A methionine at the very tip of the target chain marked one end of the site, which ran along a β-strand and took in the neighboring helices. The target was a bacterial carnitinyl-CoA dehydratase, or possibly one domain of it.

Target sequence: MICAVNGIACGGGFEIMLGCDIIVAEEHATFALPEINVGVLPDCGVVKLRRRVPYHVAVEMMMTGRWMDVEEAKHWGLVNHIVPKGQGLTNAREIVEKLAAGPPLLYPAIKQVLRMTEMAPENEAFAVHDACSSVETVNRSEDMKEGAKAFAEKREPIWKGK

Starting minibinder, 72 residues: HRRRRRIQYIIVAGADEALRASIENRVKNDPRVRVHFIDADDEDADEKIEAIEAEAEADDDDGHGNVMYIQV

Folding the sequences together gives this model.
């Protein structure tokens, strides 16, 4: 999922943003989990934020309710790109178009491997990688053969999603 | 009421039924969030996005919109 933020991402909106893969934020964007101010626990945010930014940053945001600006979000790698005001959607669409021109079976496989190995020790993670159904699908695909053939022939590959 | 001055609009393009249900469930109890789904092949997507942006601007005290775009 590619996300463009043109303003404020807080509470439930910030939590949905944390579930996205690539995040583009406009220069005036700000971020918070301010649930402490109304006496509630963030839903998935308490689980996800710690995995997206360093522990002390995540704890401060959730316990104090403070806002994070886009420059700090970029510094921690929470946001991939900062763009001028009004250019969020345009830049996100450019990323989508680049991915749409790529091998469509690989994106689900990359995401499945990343999810399945997130908490695994490295030695065990390689076994989890090999067992992922999406990895097997890619390894048996016509597109994998096409990729190798196009590289050897020095031409652009033609992806068919199979 | 006054403490809920900013509405976050979320536009989600190309979500299947499972992802739509997951997103709706996550925000169902947050009245500050409004989610709009657009089909992946919607020829009117830009017009719908502009209409949602106009609604967001009308709801914002500063006359800016608070819109998040998600492409699946």
């Amino acid at each position: 999922m590619i996300c463009a933020v043109n303003g404020i991402a807080c509470g439930g909106g910030f939590e949905i943003m944390l579930g996205c893969d690539i995040i583009v934020a406009e220069e005036h964007a700000t971020f918070a989990l301010p649930e402490i101010n109304v006496g509630v626990l963030p839903d998935c945010g308490v689980v996800k934020l710690r995995r997206r930014v360093p522990y002390h940053v995540a704890v401060e945001m959730m316990m104090t309710g403070r806002w994070m600006d886009v420059e700090e979000a970029k510094h921690w790698g929470l946001v991939n790109h900062i763009v001028p005001k009004g250019q969020g959607l345009t830049n996100a669409r450019e990323i989508v178009e680049k991915l749409a021109a790529g091998p469509p079976l690989l994106y689900p496989a990359i995401k499945q491997v990343l999810r399945m190995t997130e908490m695994a020790p490295e030695n065990e993670a390689f076994a989890v990688h090999d067992a992922c159904s999406s990895v097997e699908t890619v390894n048996r695909s016509e597109d994998m053969k096409e990729g190798a053939k196009a590289f050897a022939e020095k031409r652009e590959p033609i992806w068919k999603g199979k | 009421h006054r403490r809920r001055r900013r509405i976050q609009y979320i536009i989600v393009a190309g979500a299947d039924e499972a992802l739509r249900a997951s997103i709706e469930n996550r925000v169902k109890n947050d009245p500050r969030v409004r989610v709009h789904f657009i089909d992946a092949d919607d020829e009117d997507a830009d017009e719908k996005i502009e209409a949602i942006e106009a609604e967001a601007e009308a709801d914002d005290d500063d006359g800016h919109g608070n819109v998040m775009y998600i492409q699946v």

Every structure here was computed, and every statement about binding is an inference from those models, with nothing measured. At the outset, the binder's third strand paired with the target's backbone from I2 to N6, its first helix lay against target I16, and its second faced target L89 and R93. Each design was compared with the template, meaning the best design so far, initially the starting sequence.

The first design made the replacement Y69→G in the binder's third strand, where the tyrosine had paired with target A4 and rested against A4 and L89. The predicted effect on binding was unfavorable. No reliable pose emerged, perhaps because glycine both removed hydrophobic cover and loosened the strand.

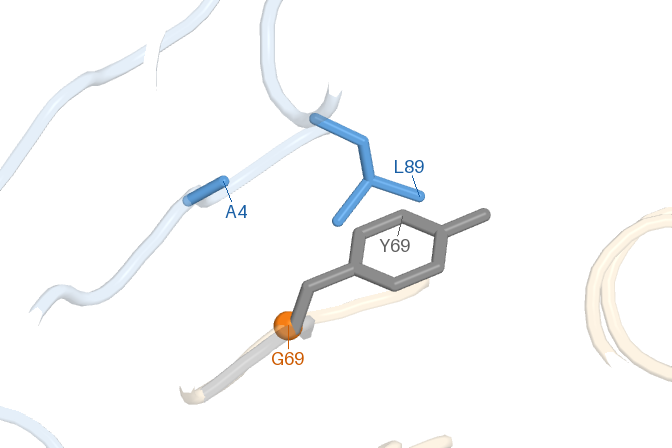
Y69→G near target A4 and L89, with the old side chain gray, the new one orange and target residues blue. In every panel, a dashed line is a polar contact in that particular model; the text counts only contacts that most of the models share.

D30→R changed a binder loop residue that had hydrogen-bonded to the backbone of target G12. The modelled association seemed to hold. Arginine lay against G12 and formed salt bridges with target E15 and E35, apparently an even trade.

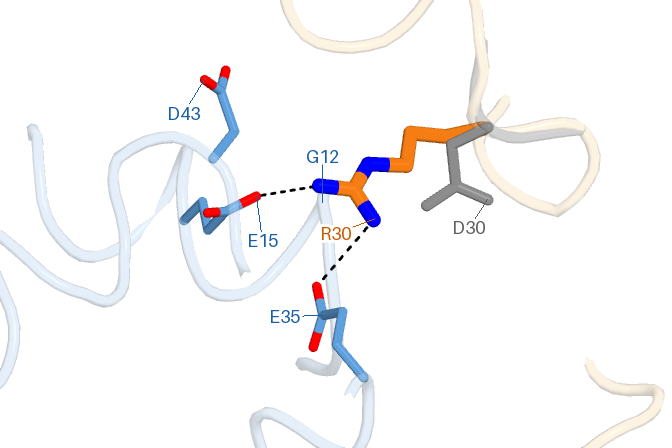
D30→R with target G12, E15, E35 and D43.

R26→K, in the binder's first helix, replaced an arginine that bridged to target D43 and touched C44. Predicted binding was probably indistinguishable from the template's. Lysine only grazed C44, suggesting that the salt bridge contributed little.

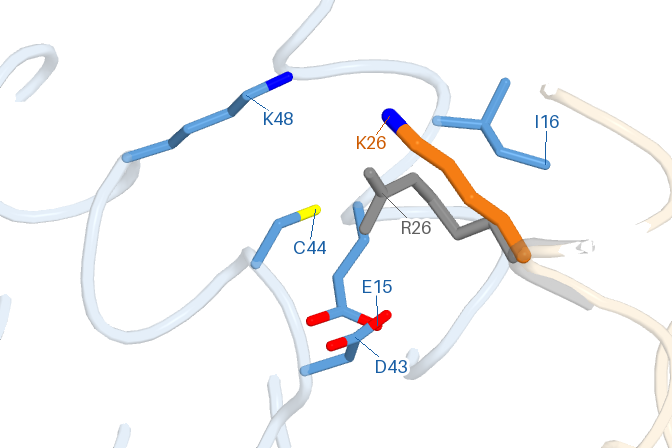
R26→K with target E15, D43 and C44.

The next design combined R6→E, at a binder loop position touching target I8, with R26→P, at the arginine beside target D43 and C44. In the prediction it appeared to match the template. Glutamate merely brushed I8, and proline D43, while binder I23 and V27 gained contacts with target I16 and G12, possibly compensating.

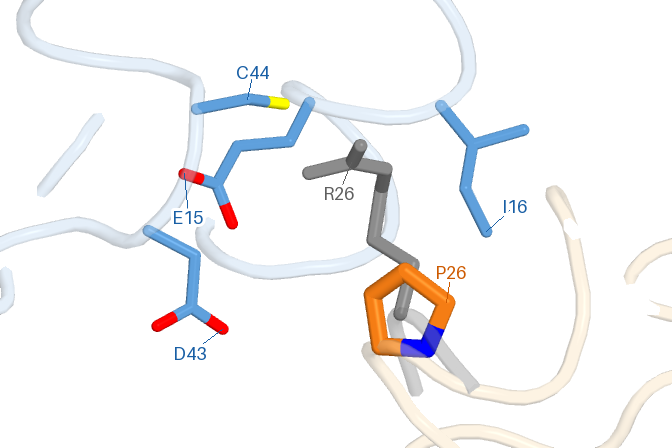
R26→P with target E15, I16, D43 and C44.

G65→D altered a binder loop glycine that skimmed target N6, and Y69→K again removed the ring from target A4 and L89. What followed was a predicted impairment. The complex could not be modelled with confidence. Losing the aromatic ring was a plausible cause, though the aspartate may have contributed.

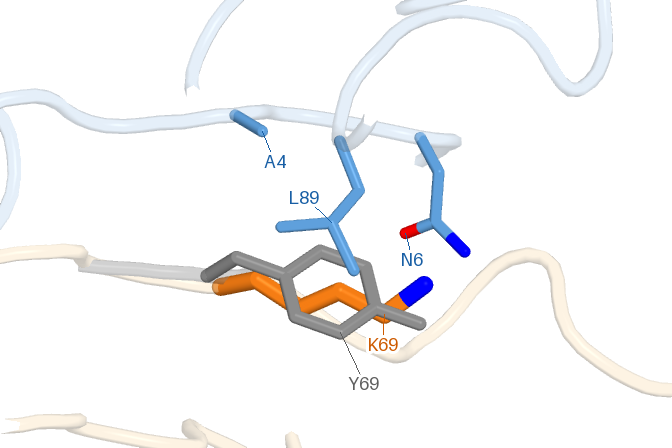
Y69→K with target A4, N6 and L89.

V67→G, in the binder's third strand, replaced a valine that held target N6 through its backbone. The computed effect on binding was null. Glycine kept that bonding, so the side chain seemed dispensable. Nearby, binder G65 took over from N66 in bonding to target I8.

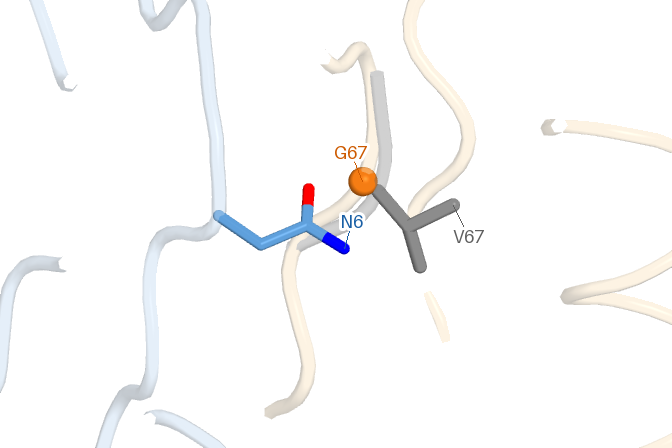
V67→G beside target N6.

V67→D put an acid at the same N6-facing position. Again the predicted association seemed to hold. Aspartate paired with the backbone of target N6 and G7 and engaged I8, but binder N66 let go of I8, which probably offset the gain.

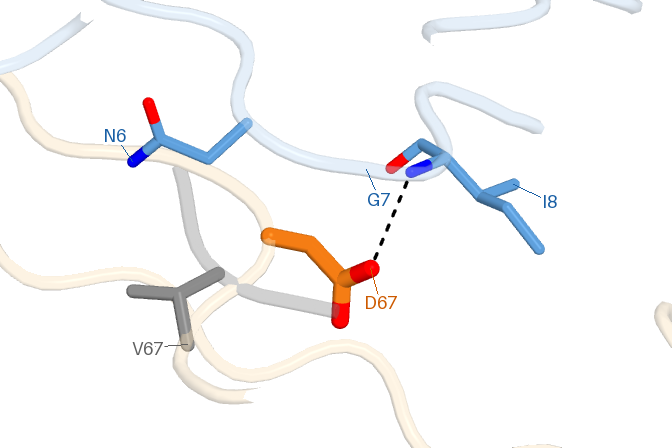
V67→D with target N6, G7 and I8.

Y69→W enlarged the binder ring resting on target A4 and L89. The modelled affinity was probably no different from the template's. Tryptophan kept the tyrosine's contacts and reached target A92, R93 and V96, while binder L19 left target M1. A larger aromatic evidently fitted, without a clear benefit here.

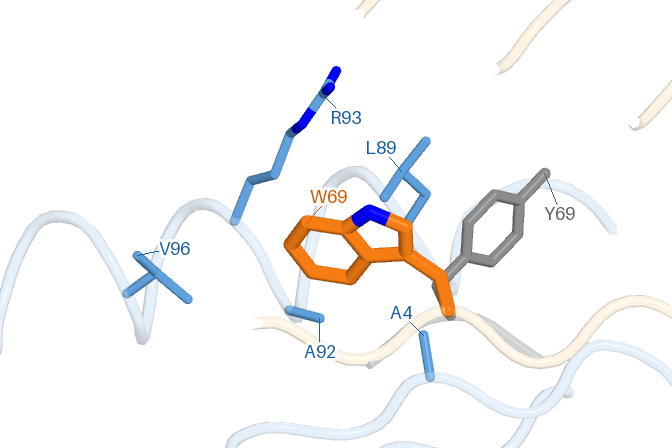
Y69→W with target A4, L89, A92, R93 and V96.

H64→E changed a histidine in the loop before the binder's third strand, where it had scarcely reached target K85. This design was predicted to outbind the template, and took its place. Glutamate formed a salt bridge with K85, and binder N66 settled against target G7. Pairing the lysine with an opposite charge likely steadied this end of the strand.

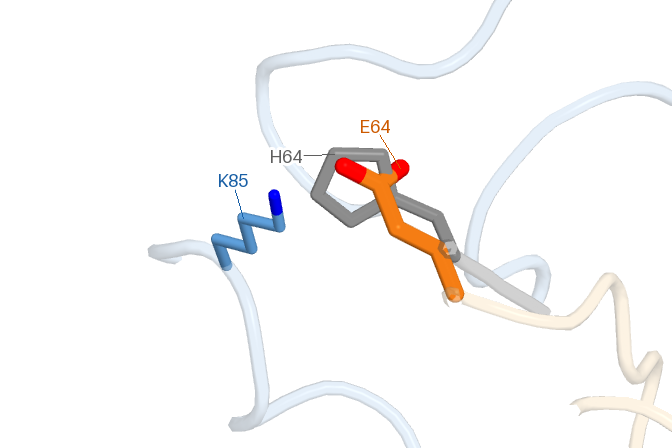
H64→E beside target K85.

V33→Y, in the binder's second strand, replaced a small side chain lying against target G12. The computed result was impaired binding. Tyrosine hydrogen-bonded to the backbone of target C10 and G12, but binder Q8 lost C10 and binder I10 lost target I16. The ring seemed to displace more useful contacts than it made.

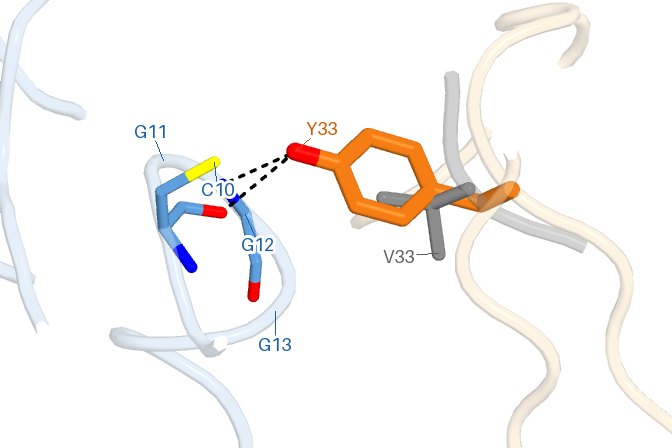
V33→Y with target C10, G11, G12 and G13.

R6→A removed the binder arginine touching target I8, while Y69→W revisited the ring over target A4 and L89. The predicted effect was favorable, and both replacements entered the template. Alanine made no lasting contact, and tryptophan again spread to target A92, R93 and V96. Since tryptophan alone had been neutral on the earlier template, the gain could not be assigned to either replacement.

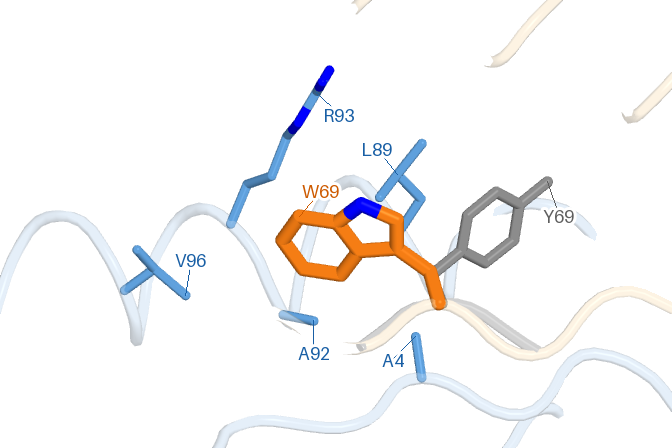
Y69→W with target A4, L89, A92, R93 and V96.

R2→N changed a binder loop residue with no persistent target contact, and V27→Y a first-helix residue touching target G12 and I16. The modelled association seemed unchanged. Asparagine stayed clear, while tyrosine bonded to the G12 backbone but gave up I16. Gains and losses nearby appeared to cancel.

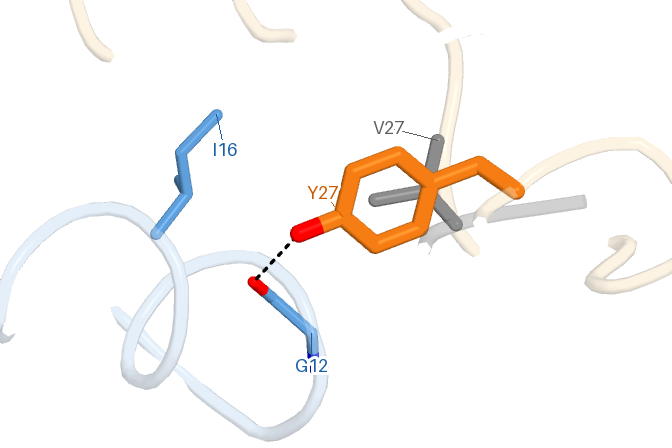
V27→Y with target G12 and I16.

A45→E changed a residue in the binder's second helix that had no steady partner. It came with Q71→F in the third strand, where glutamine paired with target I2 and touched V96. Predicted binding was probably tighter than the template's, and the pair was carried forward. Glutamate bridged to target R93. Phenylalanine kept the backbone pairing and covered target L89, R93 and V96, as binder W69 shifted from A92 and R93 toward N6. Both the charge pairing and the hydrophobic cover made chemical sense, but neither was tested alone.

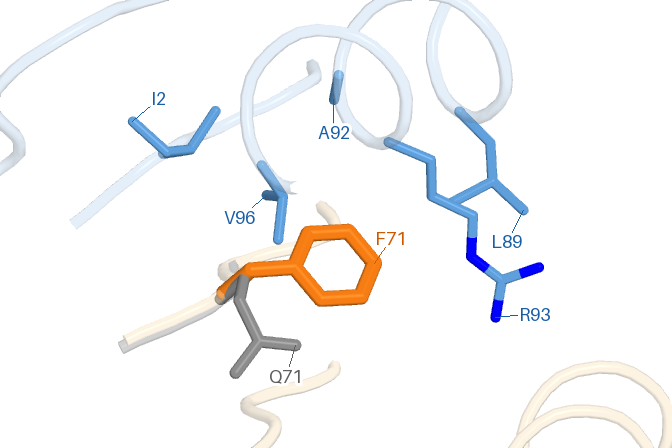
Q71→F with target I2, L89, R93 and V96.

E45→D shortened the binder acid that now bridged to target R93. In the model, this design appeared to underperform the template by a wide margin. Aspartate made no steady contact, and binder I23 lost target I16. Shorter reach probably cost the bridge, but alanine had lacked it too, so aspartate's poor fit in helices may also have mattered.

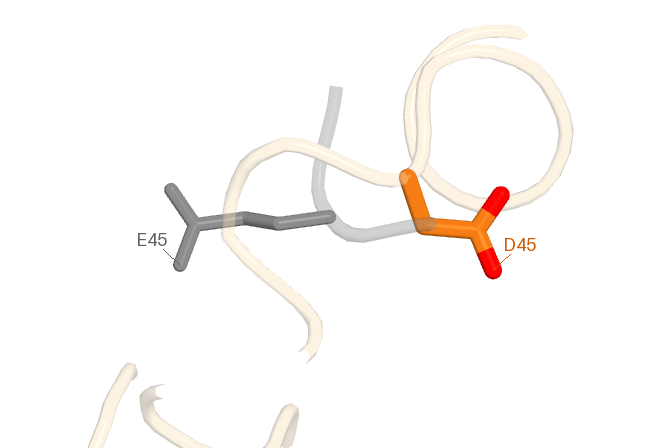
E45→D with the old binder laid onto the new pose and no target residue close enough to draw.

M68→W, in the binder's third strand, replaced a methionine nestled among target C3, V5 and M17. What followed was a large predicted impairment. Tryptophan kept those partners and added target A9, G13 and the I8 backbone, yet binder I10 and R26 lost target I16, and R26 lost D43. The rigid ring probably wedged neighboring parts of the interface apart.

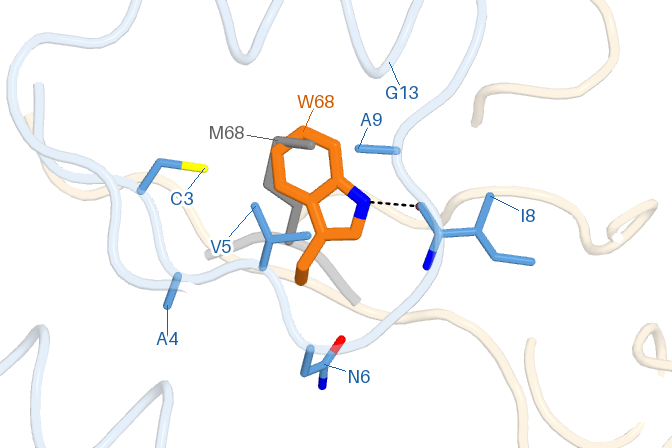
M68→W with target C3, V5, I8, A9, G13 and M17.

R26→H replaced the binder arginine, which by now touched target E15, I16 and C44 and bridged to D43. The predicted effect on binding was null. Histidine hydrogen-bonded to E15 and stayed against C44, in keeping with this position's earlier tolerance.

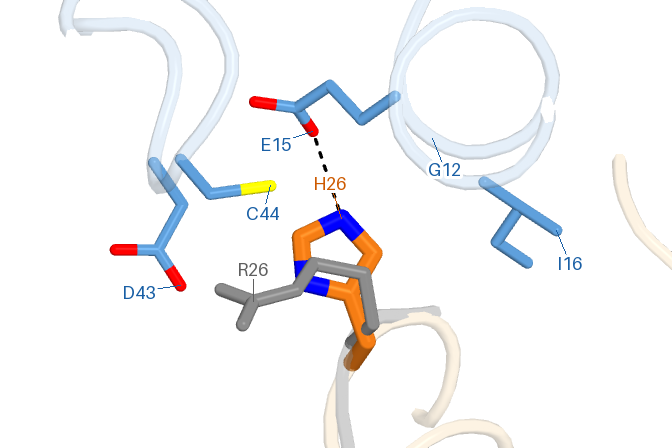
R26→H with target E15, I16, D43 and C44.

Q8→F, in the binder's first strand, replaced a glutamine that touched target I8 and C10 and hydrogen-bonded to the C10 backbone. The computed association seemed to deteriorate sharply. Phenylalanine retained the packing but could not make the hydrogen bond. Binder I10 and I23 also lost target I16, and V27 lost G12, suggesting that the glutamine had helped position this whole flank.

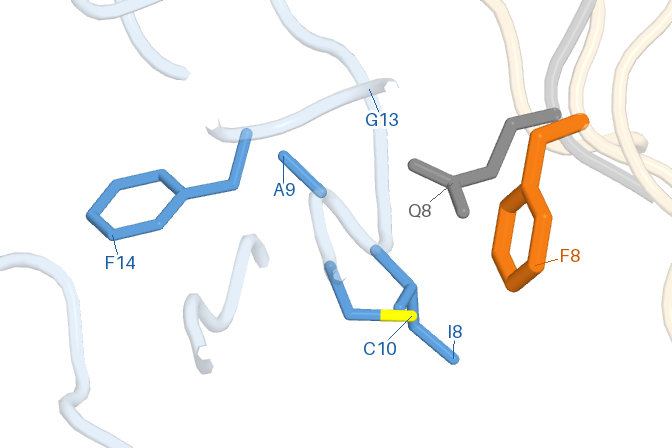
Q8→F with target I8, A9, C10, G13 and F14.

The best design overall therefore carried R6→A, A45→E, H64→E, Y69→W and Q71→F. It had a confidently modelled interface and was predicted to bind far better than the starting design.

Final sequence: HRRRRAIQYIIVAGADEALRASIENRVKNDPRVRVHFIDADDEDEDEKIEAIEAEAEADDDDGEGNVMWIFV

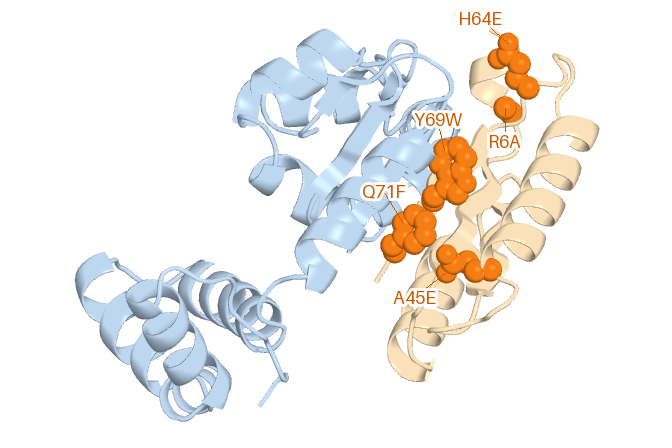
The final complex, with the target pale blue, the binder pale orange and side chains that differ from the start as orange spheres.

The predictions favored a binder strand paired with the target's backbone from I2 to N6, with side chains suited to each face. Toward target A4, L89 and V96, they favored an aromatic at binder position 69 and, in combination with E45, phenylalanine at 71. Toward target C3, V5 and M17, they preferred flexible methionine at 68 to tryptophan. Around this core they favored glutamates at binder positions 64 and 45, reaching target K85 and R93, and glutamine at 8, bonded to the C10 backbone. Binder positions 26, 30 and 67 tolerated the alternatives tried.

The models argued against removing the ring at 69, shortening the acid at 45, or putting bulky aromatics at 8, 33 or 68. Each of those aromatics pulled binder I10 off target I16, so the predictions favored preserving that hydrophobic contact over adding new ones beside it.